# Redesigning a nanobody against a DUF3168 protein

The target is a DUF3168 domain-containing protein from Sphingomonadaceae.

Target sequence: MSGADVVTGSDIIGALLRGYEPLTRFVPSDRIKAGRLGTTPLPALVITMISSVDRQTLKRGRMVRRTDRISVTVRAESHRDRKFAIRLIRLACADRTGRIAGAERVSVLTAGKGPEVDGPADSFEQAQDFKVSFDEPAF

Starting nanobody, numbered sequentially rather than by an antibody scheme: DVQLVESGGGLVQPGGSLRLSCAASESIGIDELMAWYRQGPGEQRELVAVIISSDLIRYADSVKGRFTISRDNAKNMVYLLMSNLRPEDTAVYYCNRGRDGPWGQGTQVTVSS

Computed backbone of the complex, before any changes:
């Protein structure tokens, strides 16, 4: 079996972020990471899956409707850079629909913002959450 | 959908100034991103300046200190004031809402002796 890669909400969000040039000019694509930032130069983003929920909604049972809660955390060198990045993240992802990253019937909604917090080395952090819904093949 | 029309380009000597204008066919949201891009001969289109609000403005390093982006929401206008122009600023300039298309025709800026 050549395993099929299942598209996740993180893949969808990653594609939207990397496809939005005002954002990637500010946060280069190689600074948009899954999981952890490590020593990535700032400003940088990390995409984290918070949860995933399936629901069978199709007549024939071949597809499930999946909703992933995805958090995009910005780490920046200043309050202004953090604020700018959060606005760009929202503009890139909010209310996007259609076929994205190979997933069908995608719908992206904002799902709240985390608090503004201090990060390592006096950095500035905040997360923007999304609910990403899409159709997934049922195996 | 919102149509954006660029104007104000022309031929200018090095060190000169121009103000580009971008007219929107309908109201631009107060928090909506507006941007100027440019494309030189044989080059890819590149982001020059971004404005979301008066305190959320960014410039490409190549134009910092020389270009100023601004917006007048009451008139549905976005401007790019270009000062101390250099030959490498020669390009077609486009305004855009920061998303894929539609792109207008742009306005040509040529900096030459």
């Amino acid at each position: 079996m050549s395993g099929a890669d299942v598209v996740t909400g993180s893949d969808i969000i990653g594609a939207l972020l990397r496809g939005y040039e005002p954002l990637t000019r500010f946060v280069p694509s190689d600074r948009i990471k899954a999981g952890r930032l490590g020593t990535t130069p700032l400003p940088a983003l990390v995409i984290t899956m918070i949860s995933s929920v399936d629901r069978q909604t199709l007549k024939r049972g071949r597809m499930v409707r999946r909703t992933d809660r995805i958090s995009v955390t910005v780490r920046a060198e200043s309050h202004r850079d953090r604020k700018f990045a959060i606005r760009l993240i929202r503009l890139a992802c909010a209310d996007r629909t259609g076929r994205i990253a190979g997933a069908e019937r995608v719908s992206v909604l904002t799902a709240g913002k985390g608090p503004e917090v201090d990060g390592p080395a006096d950095s500035f952090e905040q997360a923007q959450d999304f609910k990403v819904s899409f159709d997934e093949p049922a195996f | 959908d919102v149509q954006l029309v660029e104007s104000g380009g022309g031929l200018v000597q090095p060190g000169g100034s121009l103000r580009l204008s971008c007219a929107a066919s309908e109201s631009i949201g107060i928090d909506e991103l507006m941007a100027w891009y440019r494309q030189g001969p044989g080059e890819q289109r590149e982001l020059v300046a971004v404005i979301i609000s008066s305190d959320l403005i960014r410039y490409a390093d190549s134009v910092k200190g020389r270009f100023t982006i601004s917006r007048d929401n009451a008139k549905n206008m976005v401007y790019l004031l270009m000062s101390n122009l250099r030959p490498e600023d020669t390009a077609v300039y486009y305004c855009n809402r920061g998303r894929d298309g539609p792109w207008g025709q742009g306005t040509q800026v040529t900096v030459s002796s």

All structures and outcomes here come from computation, not laboratory measurement.

## 1. What does Asp100→Asn do in CDR3?

The mutant ranks about level with the starting design, which remains the current lead. Neither side chain makes a lasting contact with the target, which probably explains why removing the charge matters so little.

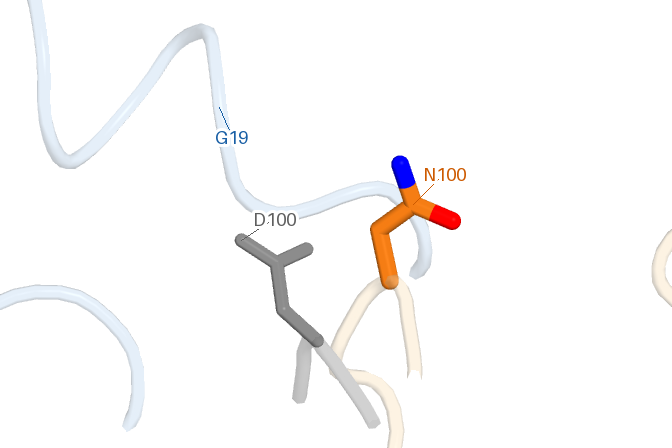
Asp100→Asn is shown with target Gly19, with the old side chain gray, the new one orange and the target blue. The close-ups each come from a single predicted structure, whose polar contacts are dashed; the text counts only contacts that most of the models share.

## 2. How does Gly98→His fare in CDR3?

It ranks far lower. The binder's Gly98 just grazes target Tyr20 and Pro22, and with histidine there the nanobody has no reliable predicted placement. A ring may not fit where glycine sits so close to the target.

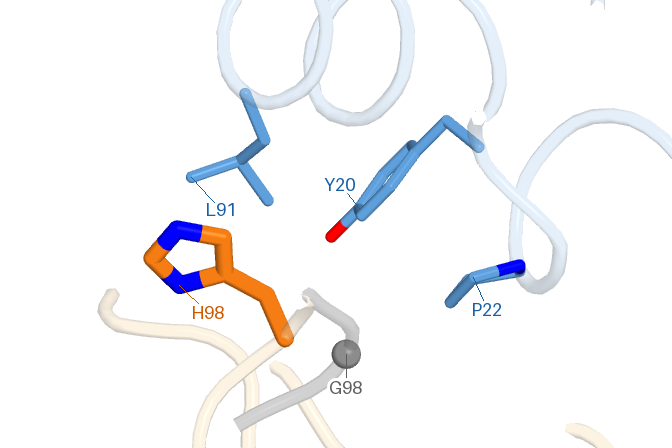
Gly98→His is shown with target Tyr20, Pro22 and Leu91.

## 3. What follows from Leu56→Gln in CDR2?

This mutant ranks higher and becomes the current lead. Leucine rests against target Lys83, Phe84 and Arg87, while glutamine keeps the packing with Phe84 and Arg87. An amide may suit this partly charged patch, but the contacts alone do not explain the gain.

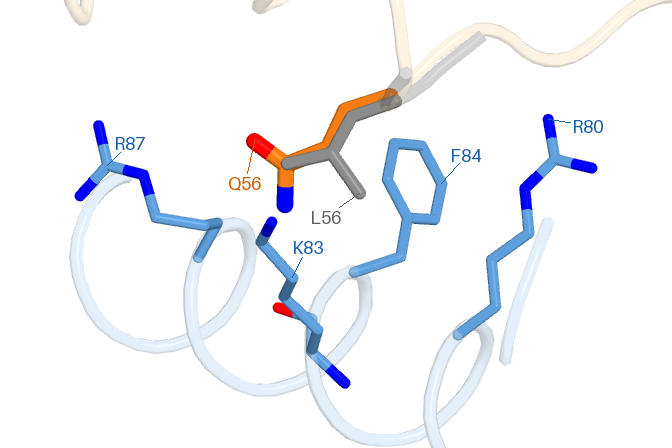
Leu56→Gln is shown with target Arg80, Lys83, Phe84 and Arg87.

## 4. What happens with Asp31→Gln/Ile52→Gly/Asp55→Pro?

The combination ranks far below the current lead. In the lead, Asp31 meets target Arg87 through packing and a backbone hydrogen bond, Ile52 lies against target Phe84, Arg87 and Leu91, and Asp55 forms a salt bridge with target Lys83.

The mutant is modelled in a different pose. Its Gln31 brushes target Asp11, Ala15, Ala101 and Gly102, its Gly52 skims target Val6, and its Pro55 has no steady partner. Losing the acidic and hydrophobic side chains together plausibly undoes the original fit.

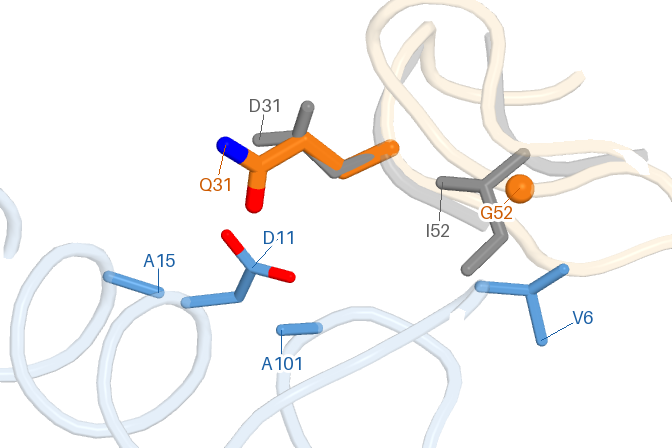
Asp31→Gln/Ile52→Gly is shown with target Val6, Asp11, Ala15 and Ala101, the old binder overlaid on the new pose.

## 5. Where does Asp31→Gln/Ile52→Gln/Gln56→Leu rank?

It falls far lower. The binder's Asp31, Ile52 and Gln56 all lean on target Arg87 in the lead, but the mutant yields no dependable pose. Since the starting design accommodates Leu56, suspicion falls on the lost charge at 31 or the added polarity at 52, though neither is isolated.

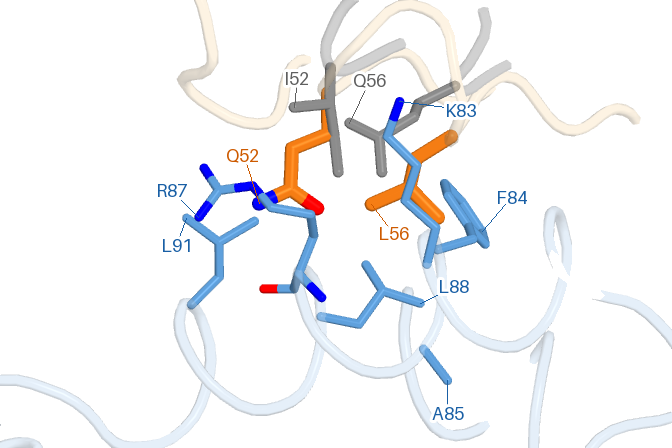
Ile52→Gln/Gln56→Leu is overlaid on the earlier pose, near target Lys83, Phe84, Arg87 and Leu91.

## 6. What is the effect of Gly29→Ser/Arg58→Trp/Asp100→Asn?

The mutant ranks higher, and all three replacements pass into the current lead. In CDR2, Arg58 packs against target Phe84 and pairs with target Asp81, but also sits near the like charge of target Arg80. Trp58 gives up the salt bridge and spreads across target Arg25, Phe26 and Phe84. Elsewhere, binder Leu47 gains a backbone hydrogen bond to Arg25, and binder Asp31 stops packing against target Arg87.

Binder positions 29 and 100 make no steady contact before or after. Broader aromatic packing and relief from repulsion at 58 are therefore plausible causes, although this mutant cannot assign the credit.

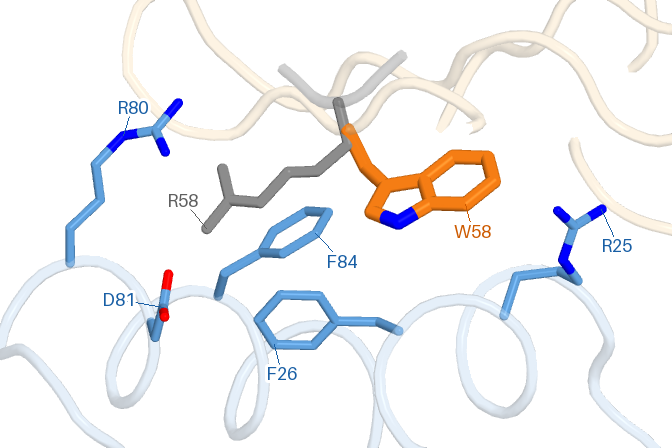
Arg58→Trp is shown with target Arg25, Phe26, Arg80, Asp81 and Phe84.

## 7. How does Asp31→His/Leu33→Glu/Asp55→Asn compare?

It ranks much lower. The lead's Asp31 and Asp55 form salt bridges with target Arg87 and Lys83 respectively, and its Leu33 nestles against target Pro22 and Leu91. The mutant cannot be placed with confidence. Removing those aspartates and putting a charge into a nonpolar patch could both contribute.

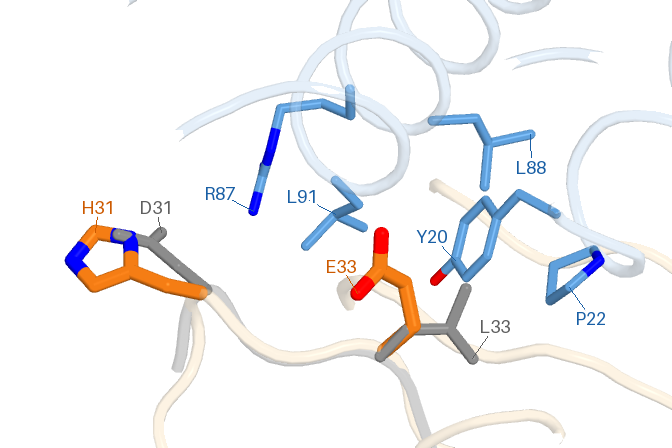
Asp31→His/Leu33→Glu is overlaid on the earlier pose, near target Tyr20, Pro22, Arg87, Leu88 and Leu91.

## 8. What does Trp58→Tyr change?

Tyrosine ranks lower, so tryptophan stays. The smaller ring still lies against target Arg25, Phe26 and Phe84, and tyrosine adds a hydrogen bond to the Arg25 backbone. However, binder Leu47 loses its backbone hydrogen bond to Arg25, while target Arg87 loses its salt bridge with binder Asp31 and its hydrogen bond with binder Gln56. The larger ring may seat the whole nanobody better.

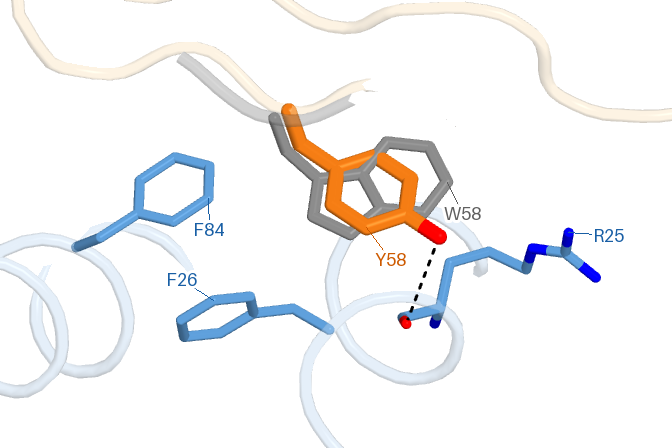
Trp58→Tyr is shown with target Arg25, Phe26 and Phe84.

## 9. What comes of Gln56→Asp/Gly98→Tyr/Arg99→Ser?

A far lower ranking results, with no trustworthy pose. The lead's Gln56 packs against target Phe84 and Arg87 and hydrogen-bonds to Arg87 and the Lys83 backbone. Its Arg99 rests on target Tyr20 and bonds to the target's Leu91 backbone, despite the nearby positive charge of target Arg96. Shorter side chains may miss these partners, and a ring at binder position 98 may crowd the interface, as suspected for histidine.

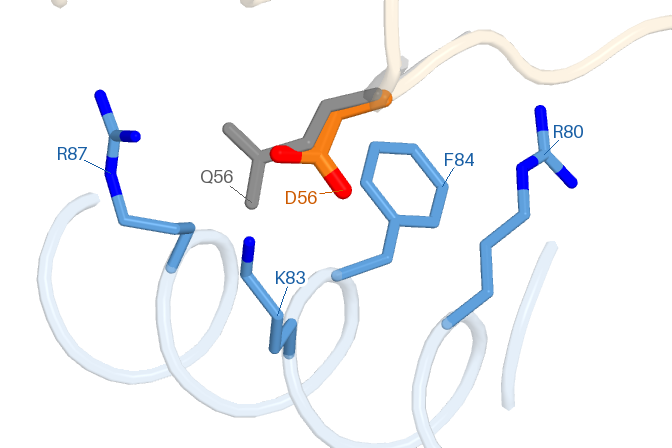
Gln56→Asp is overlaid on the earlier pose, near target Arg80, Lys83, Phe84 and Arg87.

## 10. How does Ile30→Glu/Met34→Ile/Gln56→Leu fare?

It ranks higher and takes over as the current lead. In CDR1, Glu30 makes a backbone hydrogen bond to target Arg87, where Ile30 has no steady contact. Neither residue at position 34 engages the target. Leu56 packs against target Lys83, Phe84 and Arg87 but gives up glutamine's hydrogen bonds. The binder also loses Leu47's bond to target Arg25 and Ile52's packing with target Leu91.

Glutamine outranks leucine at 56 when tested alone in the starting design, so the CDR1 replacements may supply this gain, perhaps through added negative charge near Arg87. Their separate effects are untested.

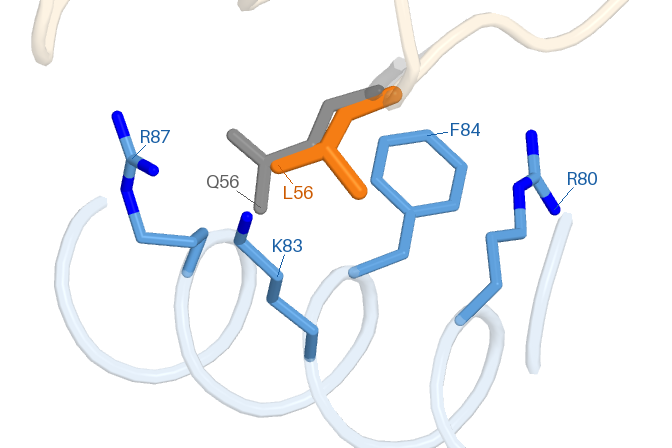
Gln56→Leu is shown with target Arg80, Lys83, Phe84 and Arg87.

## 11. What happens with Ile52→Pro/Leu56→Ile/Arg99→Lys?

The mutant ranks far lower and has no reliable placement. The lead's Ile52 and Leu56 both cover target Phe84 and Arg87, while its Arg99 reaches target Tyr20 and Leu91. Proline could distort CDR2, isoleucine alters the packing shape, and lysine may not reproduce arginine's hydrogen bond. Any of these could contribute.

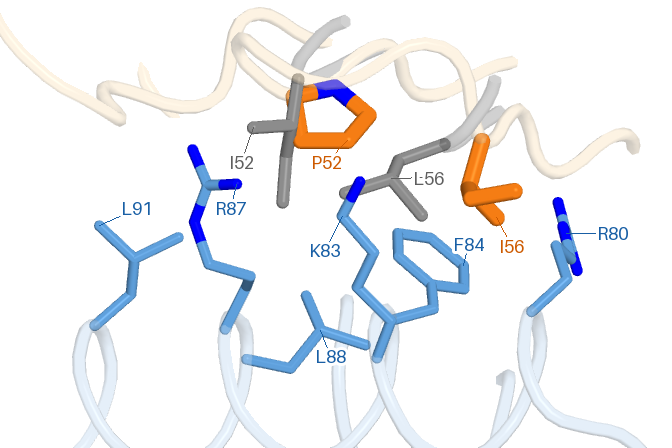
Ile52→Pro/Leu56→Ile is overlaid on the earlier pose, near target Lys83, Phe84, Arg87 and Leu91.

## 12. Where does Leu56→Trp/Trp58→Tyr/Arg97→Tyr rank?

It lands far lower, and the pose shifts. Trp56 keeps target Phe84 but trades Lys83 and Arg87 for Phe26 and Leu88. Tyr58 only skims target Arg25, and Tyr97 loses arginine's faint contact with target Tyr20. Binder Glu30 and Ile52 also let go of Arg87, and binder Leu33 leaves target Pro22. The bulk at 56 may displace the nanobody by claiming surface that Trp58 covers in the lead.

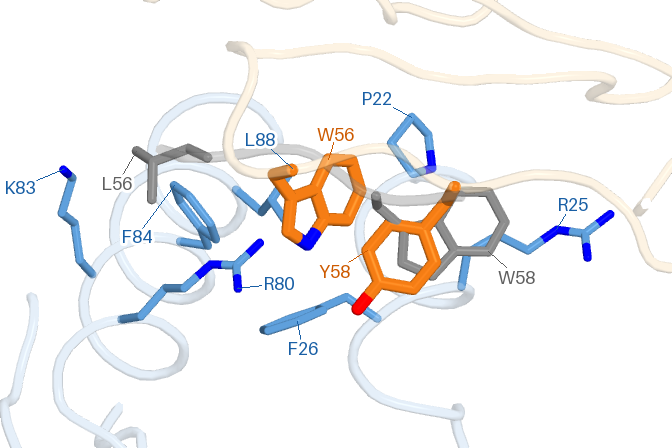
Leu56→Trp/Trp58→Tyr is shown with target Arg25, Phe26, Lys83, Phe84 and Leu88.

## 13. What does Leu56→Val do?

This single replacement ranks far lower. Leucine spans target Lys83, Phe84 and Arg87, whereas valine gives no convincing pose. Leucine and glutamine are both accommodated here, which suggests that reach and the absence of a branch next to the backbone matter more than hydrophobicity.

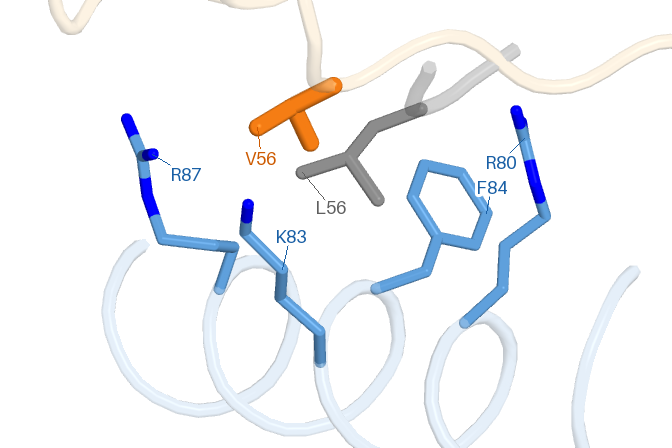
Leu56→Val is shown with target Arg80, Lys83, Phe84 and Arg87.

## 14. What is the effect of Ile52→Asp?

Aspartate ranks far lower, leaving the placement uncertain. Isoleucine sits against target Phe84 and Arg87. Although an acid could in principle pair with arginine, losing nonpolar packing and burying a charge beside Phe84 probably costs more.

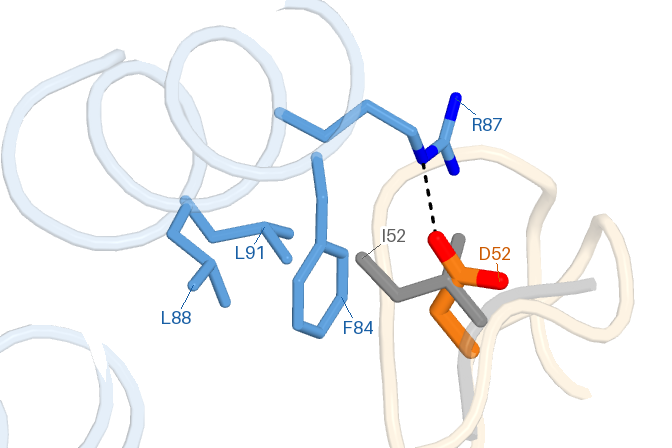
Ile52→Asp is shown with target Phe84, Arg87, Leu88 and Leu91.

## 15. How does Asp31→Tyr/Leu33→Tyr/Ile57→Leu compare?

It ranks much lower, and no dependable pose emerges. The lead uses Asp31 for a salt bridge to target Arg87, Leu33 to cover target Pro22 and Leu91, and Ile57 for a backbone hydrogen bond to target Arg80. Leucine could keep a backbone bond, so the lost charge and added bulk in CDR1 are likelier, though unproven, causes.

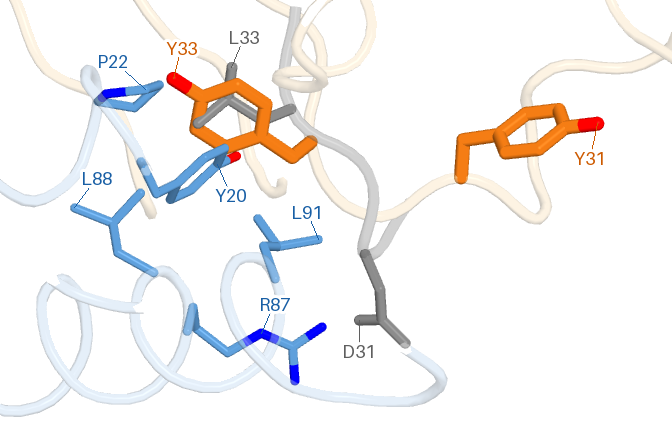
Asp31→Tyr/Leu33→Tyr is shown with target Tyr20, Pro22, Arg87, Leu88 and Leu91.

## 16. What follows from Leu33→Ala/Val50→Ile/Gly98→Asn?

The mutant ranks far lower and cannot be positioned reliably. Alanine removes most of the side chain that meets target Pro22 and Leu91. The lead's Val50 lightly touches target Pro22 and Phe84, and its Gly98 grazes target Tyr20 and Pro22. The combination may open a gap at 33 while crowding the other positions.

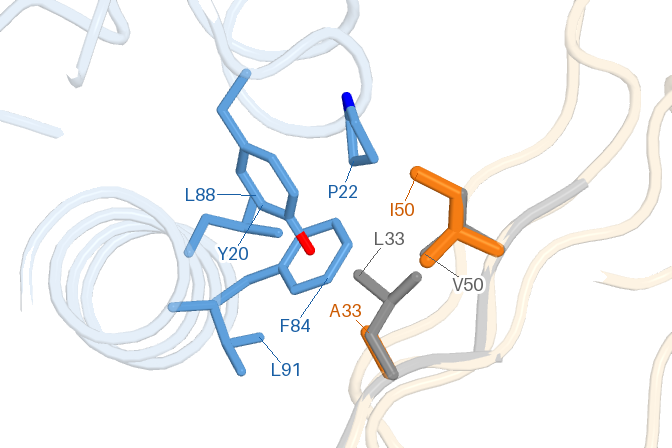
Leu33→Ala/Val50→Ile is overlaid on the earlier pose, near target Tyr20, Pro22, Phe84, Leu88 and Leu91.

## The final design and what the predictions favor

Mutant 10 is the best overall, ranking far higher than the start with a confidently predicted interface. It carries Gly29→Ser/Ile30→Glu/Met34→Ile/Arg58→Trp/Asp100→Asn, with position 56 back to leucine.

Final sequence: DVQLVESGGGLVQPGGSLRLSCAASESISEDELIAWYRQGPGEQRELVAVIISSDLIWYADSVKGRFTISRDNAKNMVYLLMSNLRPEDTAVYYCNRGRNGPWGQGTQVTVSS

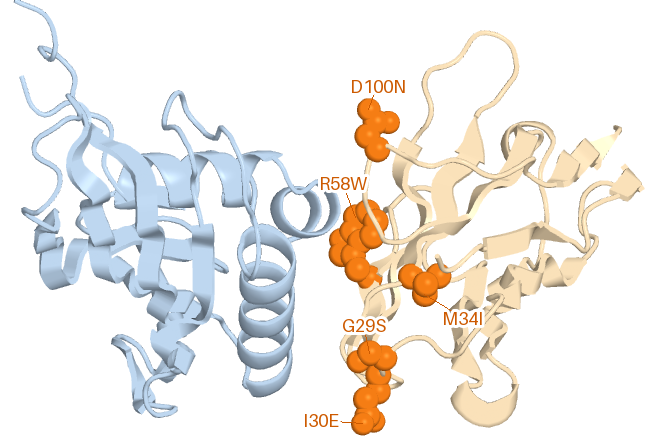
The final complex shows the target in pale blue, the binder in pale orange and side chains that differ from the start as orange spheres.

The predictions favor a binder that covers the target's helical surface around Phe84 and Arg87 with closely fitted side chains. That means nonpolar Ile52, leucine or glutamine at 56, and a broad aromatic ring at 58, where tryptophan outranks tyrosine. Alongside them, binder Leu33 covers target Pro22 and Leu91, and framework Leu47 rests on target Glu21 and Arg25.

Around this core, the favored design pairs its Asp31 and Asp55 with the target's basic Arg87 and Lys83. Its Glu30 and Ile57 add backbone hydrogen bonds, and its Arg99 reaches target Tyr20 and the Leu91 backbone. These positions, like 33, are changed only in combinations, so their individual importance is less certain.

The clearest things to avoid in the binder are aspartate at 52, short branched valine at 56 and a bulky ring in place of Gly98. Even a conservative replacement can sharply reduce predicted binding when it changes a side chain's reach or shape.